Client: How can a small protein grip a face of β-strands and loops where oily aromatic rings lie among acidic and polar groups? My target is a PEPxxWA-CTERM sorting domain-containing protein from an unclassified Sphingomonas, and my design is an 81-residue minibinder.

Target: MKRIALLAAAATALVSATPASATTLFYAITGSNGFSAHFSLDDHTMPDVNFPTEFFIFDVAGVYSDGSSTASLALYDAADGGGMTLNTFNFTLANIAGPALYSGTLAQPTLLAFGPTAFYDYEVPTISYRVSAVAAAVPEPTTWAMLLAGFGMIGIAVRRRGSTPLTA

Starting binder: QLEEAIELIFEYVDNRSDIDYSMFFQVLKILAEILTKNGVPEEEQQEYILELYDRYKPKRKRRGGDGDRRDERRRFRFRRR

The two are predicted to dock like this:
């Protein structure tokens, strides 16, 4: 009956109302080895998979210095070196170690916002990184305007590849 | 079928001694995609994915756990930090 379906939809909407407050974080990464990456994630992004010491987010649209338009991310707890790896097909672009980039659990993490912070390479200690994750409400004037335009185009294209097409 | 696809993925990984982190990432992505396309509940997806991880995950550092070279292990321990 239509009224029963409406009540079920209302109950679903009630449960969903809380997660709608997620904040978009804009990541900027530069490495002393010439690596760079720019991408965005909601701070309550659910991992695609989670493990005892890290979680993965697949196919993150962004601008990566090797020319890739997507990368898969692993974020690690502090005890396992913290930071993240950024990976494309059969190649790790960067292995960034430092503080953990999230709080909460590996199954339901909250990604942390932070200003430019020094990190290091997990394997090669002489390689350094600067990493920031800035909430969308605090864009840098010129650079963010260009990134938003680039992310918008790349993100739409990558999201279509990683999600159900808009048309069949 | 779904079960056959899962078995092929696990067999593929089981037959390789040289899976590095990036290749493992690709295998995980393929597995998750197949499970999602076939409507597997997230809890059940996690069980398959965790099993693959527990059995075959390379370490975050360079692969060399079972193929450990003494000089590399000694150099790592020798540096001690």
């Amino acid at each position: 009956m239509k009224r029963i379906a409406l009540l079920a939809a209302a109950a679903t909407a009630l449960v969903s109302a809380t997660p709608a407050s997620a904040t978009t974080l804009f990541y900027a990464i530069t490495g002393s080895n010439g690596f760079s990456a720019h991408f965005s994630l909601d701070d309550h992004t659910m991992p695609d998979v989670n493990f005892p010491t890290e979680f993965f987010i697949f196919d993150v649209a962004g601008v990566y210095s090797d020319g890739s338009s997507t990368a898969s991310l692993a974020l690690y707890d502090a005890a396992d070196g913290g930071g993240m790896t950024l990976n494309t097909f059969n190649f790790t672009l960067a292995n960034i170690a430092g503080p953990a980039l999230y709080s909460g659990t590996l199954a339901q993490p909250t990604l942390l916002a932070f200003g430019p912070t020094a990190f290091y390479d997990y394997e090669v200690p002489t390689i350094s990184y600067r990493v920031s994750a800035v909430a969308a409400a605090v864009p840098e004037p010129t650079t963010w305007a260009m990134l938003l335009a680039g992310f918008g185009m790349i993100g739409i294209a990558v999201r279509r590849r990683g999600s159900t097409p808009l048309t069949a | 079928q779904l079960e056959e696809a899962i078995e092929l993925i696990f067999e593929y990984v089981d037959n390789r001694s040289d899976i590095d982190y990036s290749m493992f990432f690709q295998v995980l992505k393929i597995l998750a995609e197949i499970l999602t396309k076939n409507g597997v509940p997230e809890e059940e997806q996690q069980e398959y994915i965790l099993e693959l991880y527990d059995r075959y995950k390379p370490k975050r550092k360079r692969r060399g756990g079972d193929g450990d070279r003494r000089d590399e292990r000694r150099r790592f321990r020798f540096r001690r930090r």

Consultant: It has to cover the rings without leaving polar groups buried and unpartnered. Every structure and outcome here is a model's prediction, plausible but unverified. Each step mutates the binder and is compared with the baseline, the best design up to then.

Client: The first step is Ala32→Tyr in helix 2 with Arg74→Pro in a loop. The starting design has no reliable placement, so neither has known contacts. Is the prediction better, worse or the same?

Consultant: Better, and this becomes the baseline. Tyr32 rests against target Val49 and Phe58, while Pro74 makes no lasting contact. A large ring plausibly covers surface that alanine cannot reach, though the mutations are not separated.

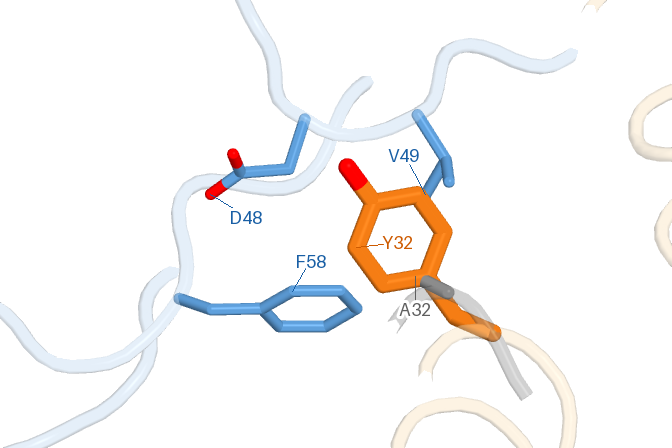
Ala32→Tyr near target Asp48, Val49 and Phe58, with the old side chain gray, the new one orange and target residues blue. Dashes in these pictures mark polar contacts in a single prediction; the description keeps to bonds found in a majority of the models.

Client: Binder Phe25, in helix 2, lies against target Phe56, Phe58, Ser72, Leu73, Ala74 and Asn87. Is Phe25→Ile expected to bind more tightly or more loosely?

Consultant: Neither, so the baseline stays. Isoleucine still reaches target Phe56, Phe58 and Asn87, which suggests the full ring is dispensable.

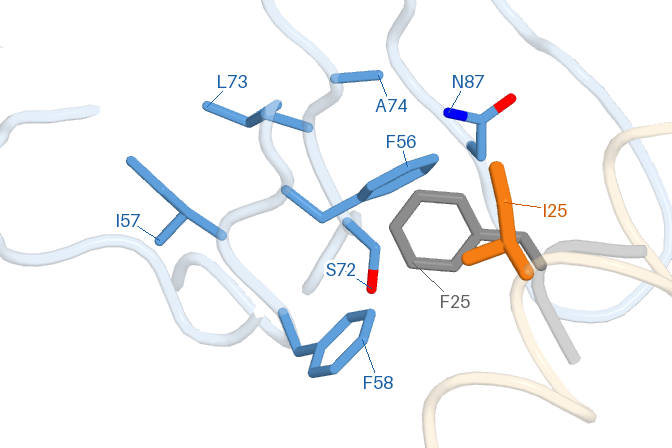
Phe25→Ile near target Phe56, Phe58 and Asn87.

Client: Next come Gln26→Trp and Arg62→His. Gln26 touches target Phe89, and loop residue Arg62 meets target Tyr122 through packing and a backbone hydrogen bond. What is the predicted effect?

Consultant: None, and neither is kept. Trp26 still touches target Phe89, and the backbone of His62 bonds to target Glu123. The binder shifts, and its Lys57 loses a salt bridge to target Glu54. The changes may roughly cancel.

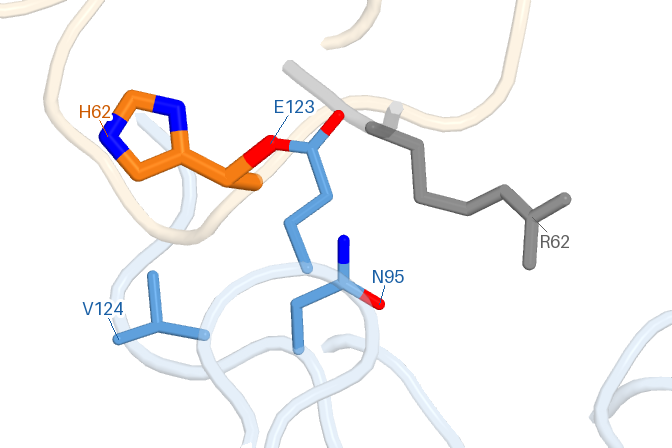
Arg62→His near target Glu123 and Val124, with the old binder laid onto the new pose.

Client: Is Phe25→Ala, removing the ring that lies on target Phe56 and Phe58, predicted to be favourable?

Consultant: It is neutral, and Phe25 stays. Alanine touches only target Phe56. The contacts don't explain why losing so much costs so little.

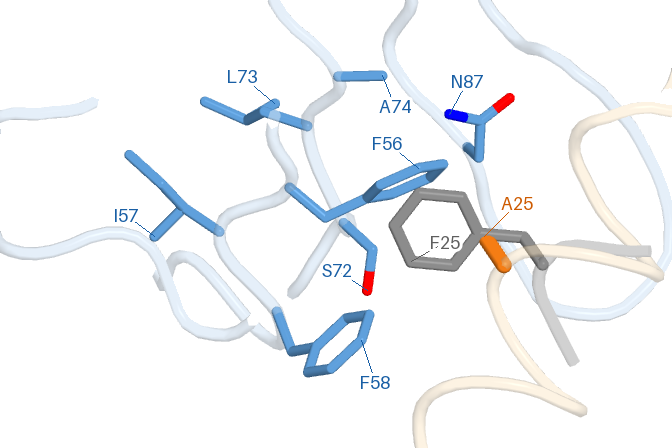
Phe25→Ala near target Phe56, Phe58 and Ala74.

Client: Does Arg62→Gln, at the loop residue touching target Tyr122, come out better, worse or the same?

Consultant: About the same in the model, so Arg62 remains. Glutamine finds no stable partner, and binder Tyr21 leaves target Tyr76. Those contacts seem to contribute little.

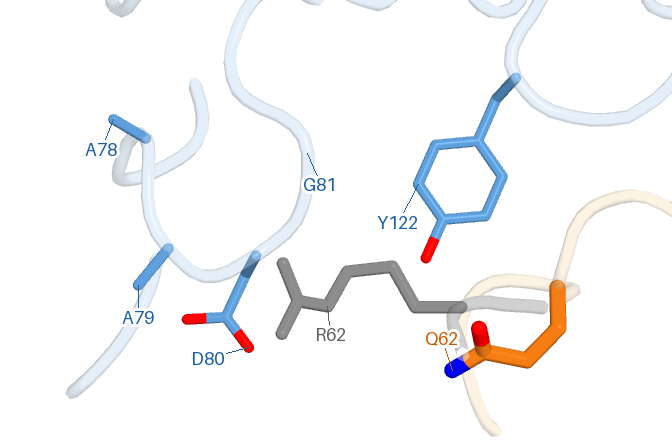
Arg62→Gln near target Asp80, Gly81 and Tyr122.

Client: Now Phe25→Leu, at the same aromatic patch, with Lys29→Asn. Lys29 lies along target Phe58 and forms a salt bridge with target Asp59. Tighter or looser?

Consultant: Looser, by prediction, and both are dropped. The binder no longer has a dependable placement. Since position 25 tolerates isoleucine and alanine, I suspect the loss of lysine's long chain and positive charge, but leucine could share the blame.

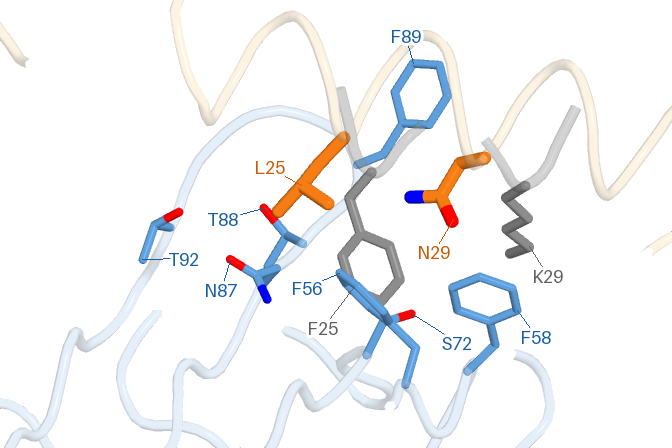
Phe25→Leu and Lys29→Asn near target Phe56, Phe58 and Phe89.

Client: Binder Tyr53, in helix 3, touches target Phe51, Pro52 and Glu54, and hydrogen-bonds to target Thr53 and Glu54. What is the forecast for Tyr53→Ile?

Consultant: Decline, so Tyr53 stays. Again the model cannot place the binder with confidence. Isoleucine offers neither a flat ring nor a hydrogen-bonding side chain, and this partly polar edge probably needs one or both.

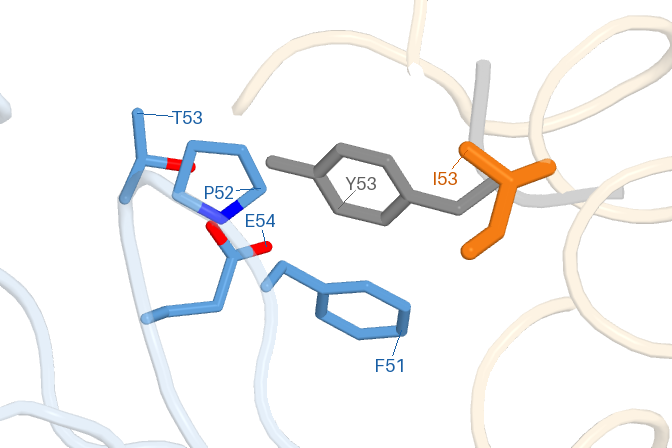
Tyr53→Ile near target Phe51, Pro52, Thr53 and Glu54.

Client: Is Glu33→Asp with Ile49→Gln favourable? Glu33 has no regular partner, and Ile49, in helix 3, sits against target Val49 and Phe51.

Consultant: Yes, the predicted gain is large, and this is the new baseline. Gln49 keeps the same neighbours, and Asp33 has no steady partner. Binder Gln26 gains a hydrogen bond to the backbone of target Phe89, and binder Ile30 now touches that residue, while some contacts of binder Ser22, Phe25 and Tyr53 lapse. A better fit around target Phe89 may be the reason, but neither mutation can be credited alone.

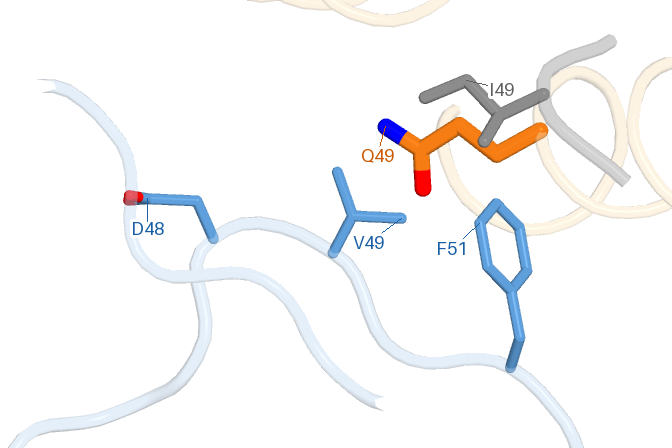
Ile49→Gln near target Asp48, Val49 and Phe51.

Client: Take Gln46→Ala with Arg60→Lys. Gln46 grazes target Asn50. Loop residue Arg60 lies on target Tyr76 and Tyr122, bonding to Asn95 and the backbones of Asp80, Gly82 and Ile96. Better, worse or the same?

Consultant: The same, as computed, and the baseline holds. Neither new residue keeps a contact, and binder Lys57 loses its salt bridge. The binder shifts, however: its Arg63 takes up target Tyr76 and Gly82, and its Phe24 reaches target Phe56. That may compensate.

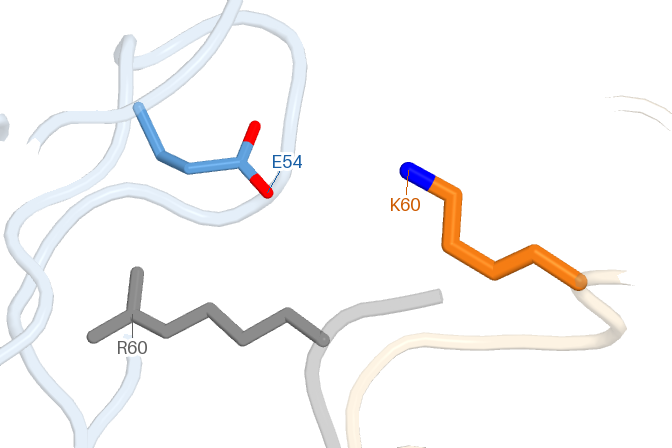
Arg60→Lys with target Glu54, and the old binder laid onto the new pose.

Client: In helix 2, Leu28 nestles among target Val49, Phe51, Phe56 and Phe58, and Ile30 touches target Phe89. Does Leu28→Ile with Ile30→Tyr tighten or loosen the modelled binding?

Consultant: It loosens it greatly, and both are discarded. Ile28 keeps the same neighbours, Tyr30 loses target Phe89, and binder Lys57 leaves target Glu54, although new contacts appear elsewhere. Isoleucine branches next to the backbone and may suit the helix or the cluster less well, but the contacts hardly explain so large a drop.

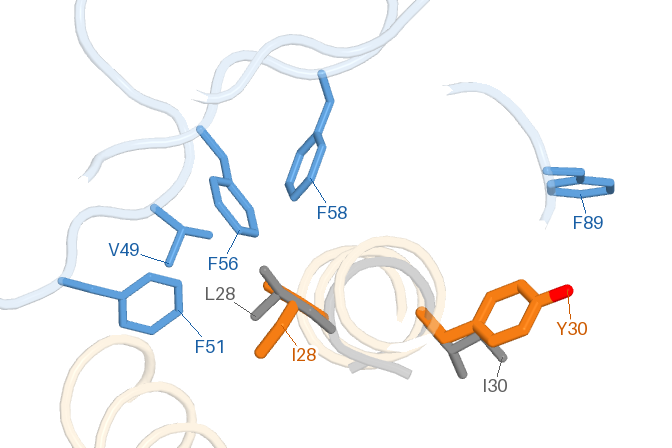
Leu28→Ile and Ile30→Tyr near target Val49, Phe51, Phe56, Phe58 and Phe89.

Client: Loop residue Arg73 has no lasting contact with the target. A verdict on the expected effect of Arg73→Pro?

Consultant: None, and it isn't adopted. Proline is equally detached, which probably explains it. Binder Tyr21 gains a bond to target Glu54, while binder Tyr32 loses target Val49.

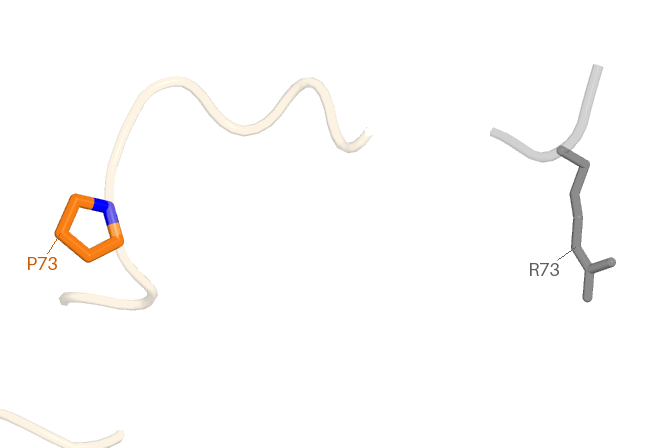
Arg73→Pro, with the old binder laid onto the new pose and no target residue close enough to draw.

Client: Is Phe25→Tyr with Arg63→Tyr favourable? Phe25 now touches target Phe56, Phe58, Ser72, Asn87 and Phe89, while Arg63 only brushes target Glu123.

Consultant: No, it is predicted to be unfavourable, so the baseline stands. Tyr25 hydrogen-bonds to target Ser72 but loses Phe89. Tyr63 meets target Glu123 and Pro125 and bonds backbone to backbone with Tyr122. Burying a hydroxyl or removing a positive charge near acidic residues could cost more than the new bonds repay, though the pair leaves this unresolved.

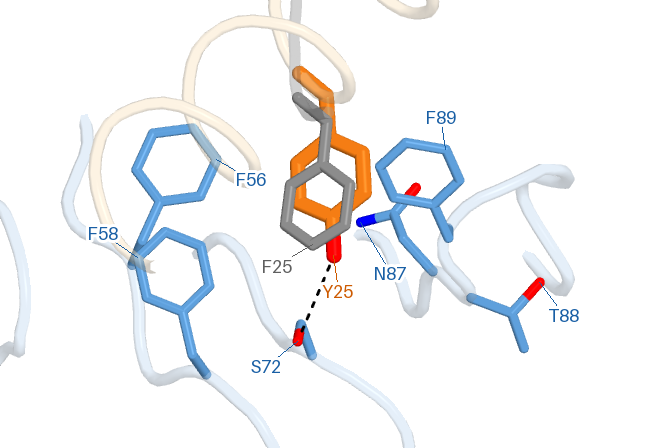
Phe25→Tyr near target Phe56, Phe58, Ser72 and Phe89.

Client: Now Ile30→Tyr, beside target Phe89, comes with Lys57→Val, at the loop residue salt-bridged to target Glu54. Better, worse or the same?

Consultant: About the same in the prediction, and neither carries forward. Both lose their contacts, and the binder shifts. Its Arg60 gives up part of its network, while its Phe24 and Tyr53 gain target Phe56 and Glu54 respectively. Tyr30 is tolerated here, which points toward Leu28→Ile in the earlier large drop, without proving it.

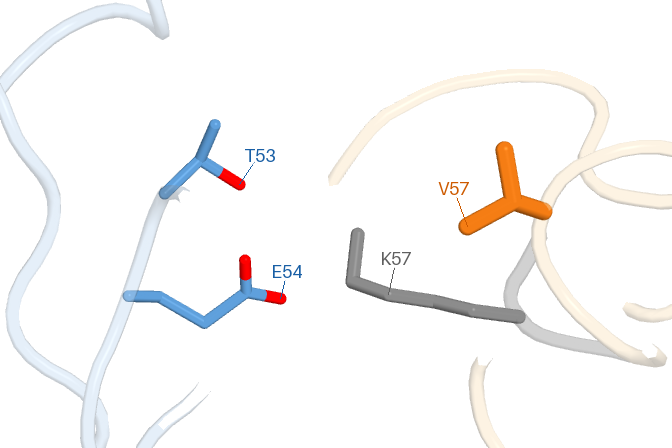
Lys57→Val near target Thr53 and Glu54.

Client: Ser22, in helix 2, only skims target Asn90, Phe91 and Thr92. Should Ser22→Leu bind more tightly or more loosely?

Consultant: More tightly, the model predicts, and it becomes the baseline. Leucine settles against target Asn90 and Phe91, and binder Lys29 gains target Phe89, although binder Lys57 and Arg62 lose some packing. The longer, nonpolar side chain probably covers an aromatic surface that serine leaves exposed.

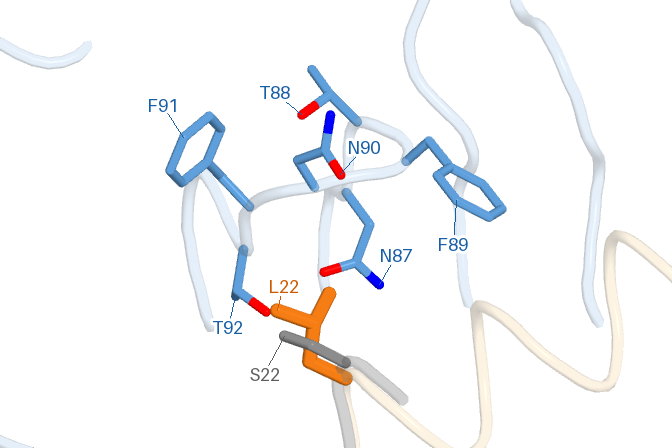
Ser22→Leu near target Phe89, Asn90, Phe91 and Thr92.

Client: Consider Tyr53→His with Arg73→Pro. Tyr53 rests on target Phe51 and Pro52 and bonds to target Thr53, while Arg73 has no partner. The predicted consequence?

Consultant: None, so the baseline is unchanged. His53 touches target Phe51 and Glu54 and hydrogen-bonds to the latter, and Pro73 stays detached. Unlike isoleucine, histidine retains a polar ring, which may be enough.

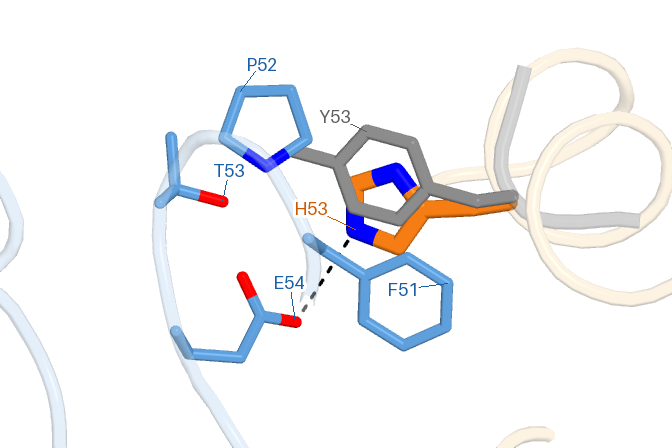
Tyr53→His near target Phe51, Pro52, Thr53 and Glu54.

Client: Is Asp71→Val, in helix 4, favourable together with Arg73→Pro? Neither original residue holds on to the target.

Consultant: The prediction is neutral, and both are left out. Neither replacement engages the target, so this stretch seems to lie outside the working interface.

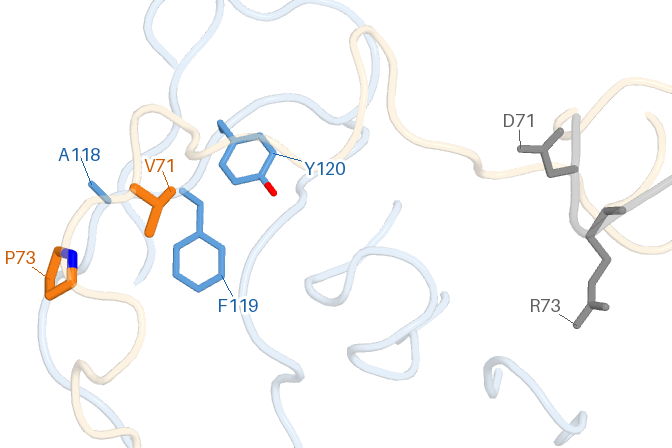
Asp71→Val and Arg73→Pro with target Ala118, Phe119 and Tyr120, and the old binder laid onto the new pose.

Client: And Tyr53→His alone, replacing the ring on target Phe51, Pro52 and Thr53: better, worse or the same?

Consultant: Computed to be about the same, so Tyr53 stays. Histidine again touches target Phe51 and bonds to target Glu54, supporting the idea that either polar ring serves.

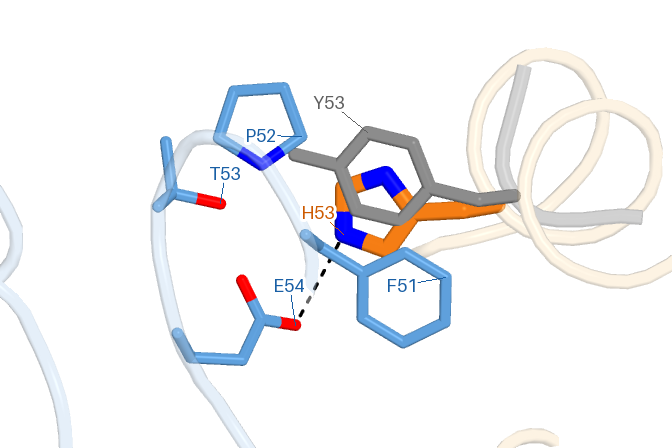
Tyr53→His alone near target Phe51, Thr53 and Glu54.

Client: Which design is best overall?

Consultant: The one carrying Ser22→Leu, Ala32→Tyr, Glu33→Asp, Ile49→Gln and Arg74→Pro. It is predicted to be far better than the start, with a confidently modelled interface.

Final binder: QLEEAIELIFEYVDNRSDIDYLMFFQVLKILYDILTKNGVPEEEQQEYQLELYDRYKPKRKRRGGDGDRRDERPRFRFRRR

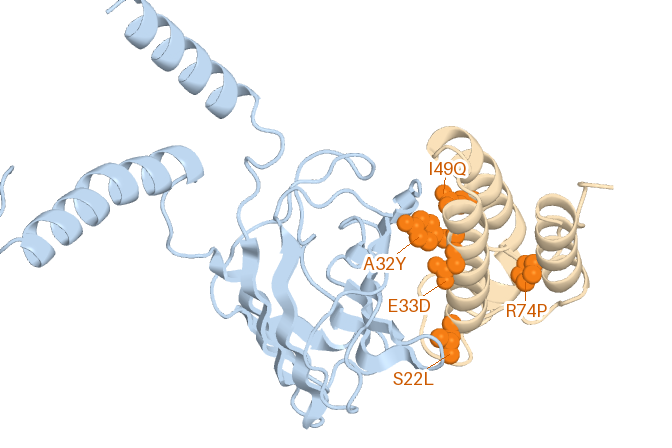
The whole final complex, with the target pale blue, the binder pale orange and side chains that differ from the start as orange spheres.

Client: So what does this target want from a binder?

Consultant: The predictions favour nonpolar cover for its phenylalanines, mostly from helix 2. Binder Leu28 sits among target Val49, Phe51, Phe56 and Phe58, flanked by Phe24, Phe25 and Tyr32, though position 25 tolerates smaller residues. Binder Gln26 and Ile30 meet target Phe89, and leucine at binder position 22, against target Phe91, is the one gain traced to a single mutation.

At the edges, they favour side chains that both pack and make polar bonds: binder Lys29 by target Phe58 and Asp59, and tyrosine or histidine at binder position 53 by target Phe51. Binder Asp33 and Gln49 are best kept as a pair, although Asp33 ends up near the like-charged target Asp59. The loop contacts of binder Lys57, Arg60 and Arg62 look replaceable, and positions 71 and 73 seem to matter little.

The predictions argue against isoleucine at binder position 53, and against pairing Leu28→Ile with Ile30→Tyr, Phe25→Leu with Lys29→Asn, or Phe25→Tyr with Arg63→Tyr.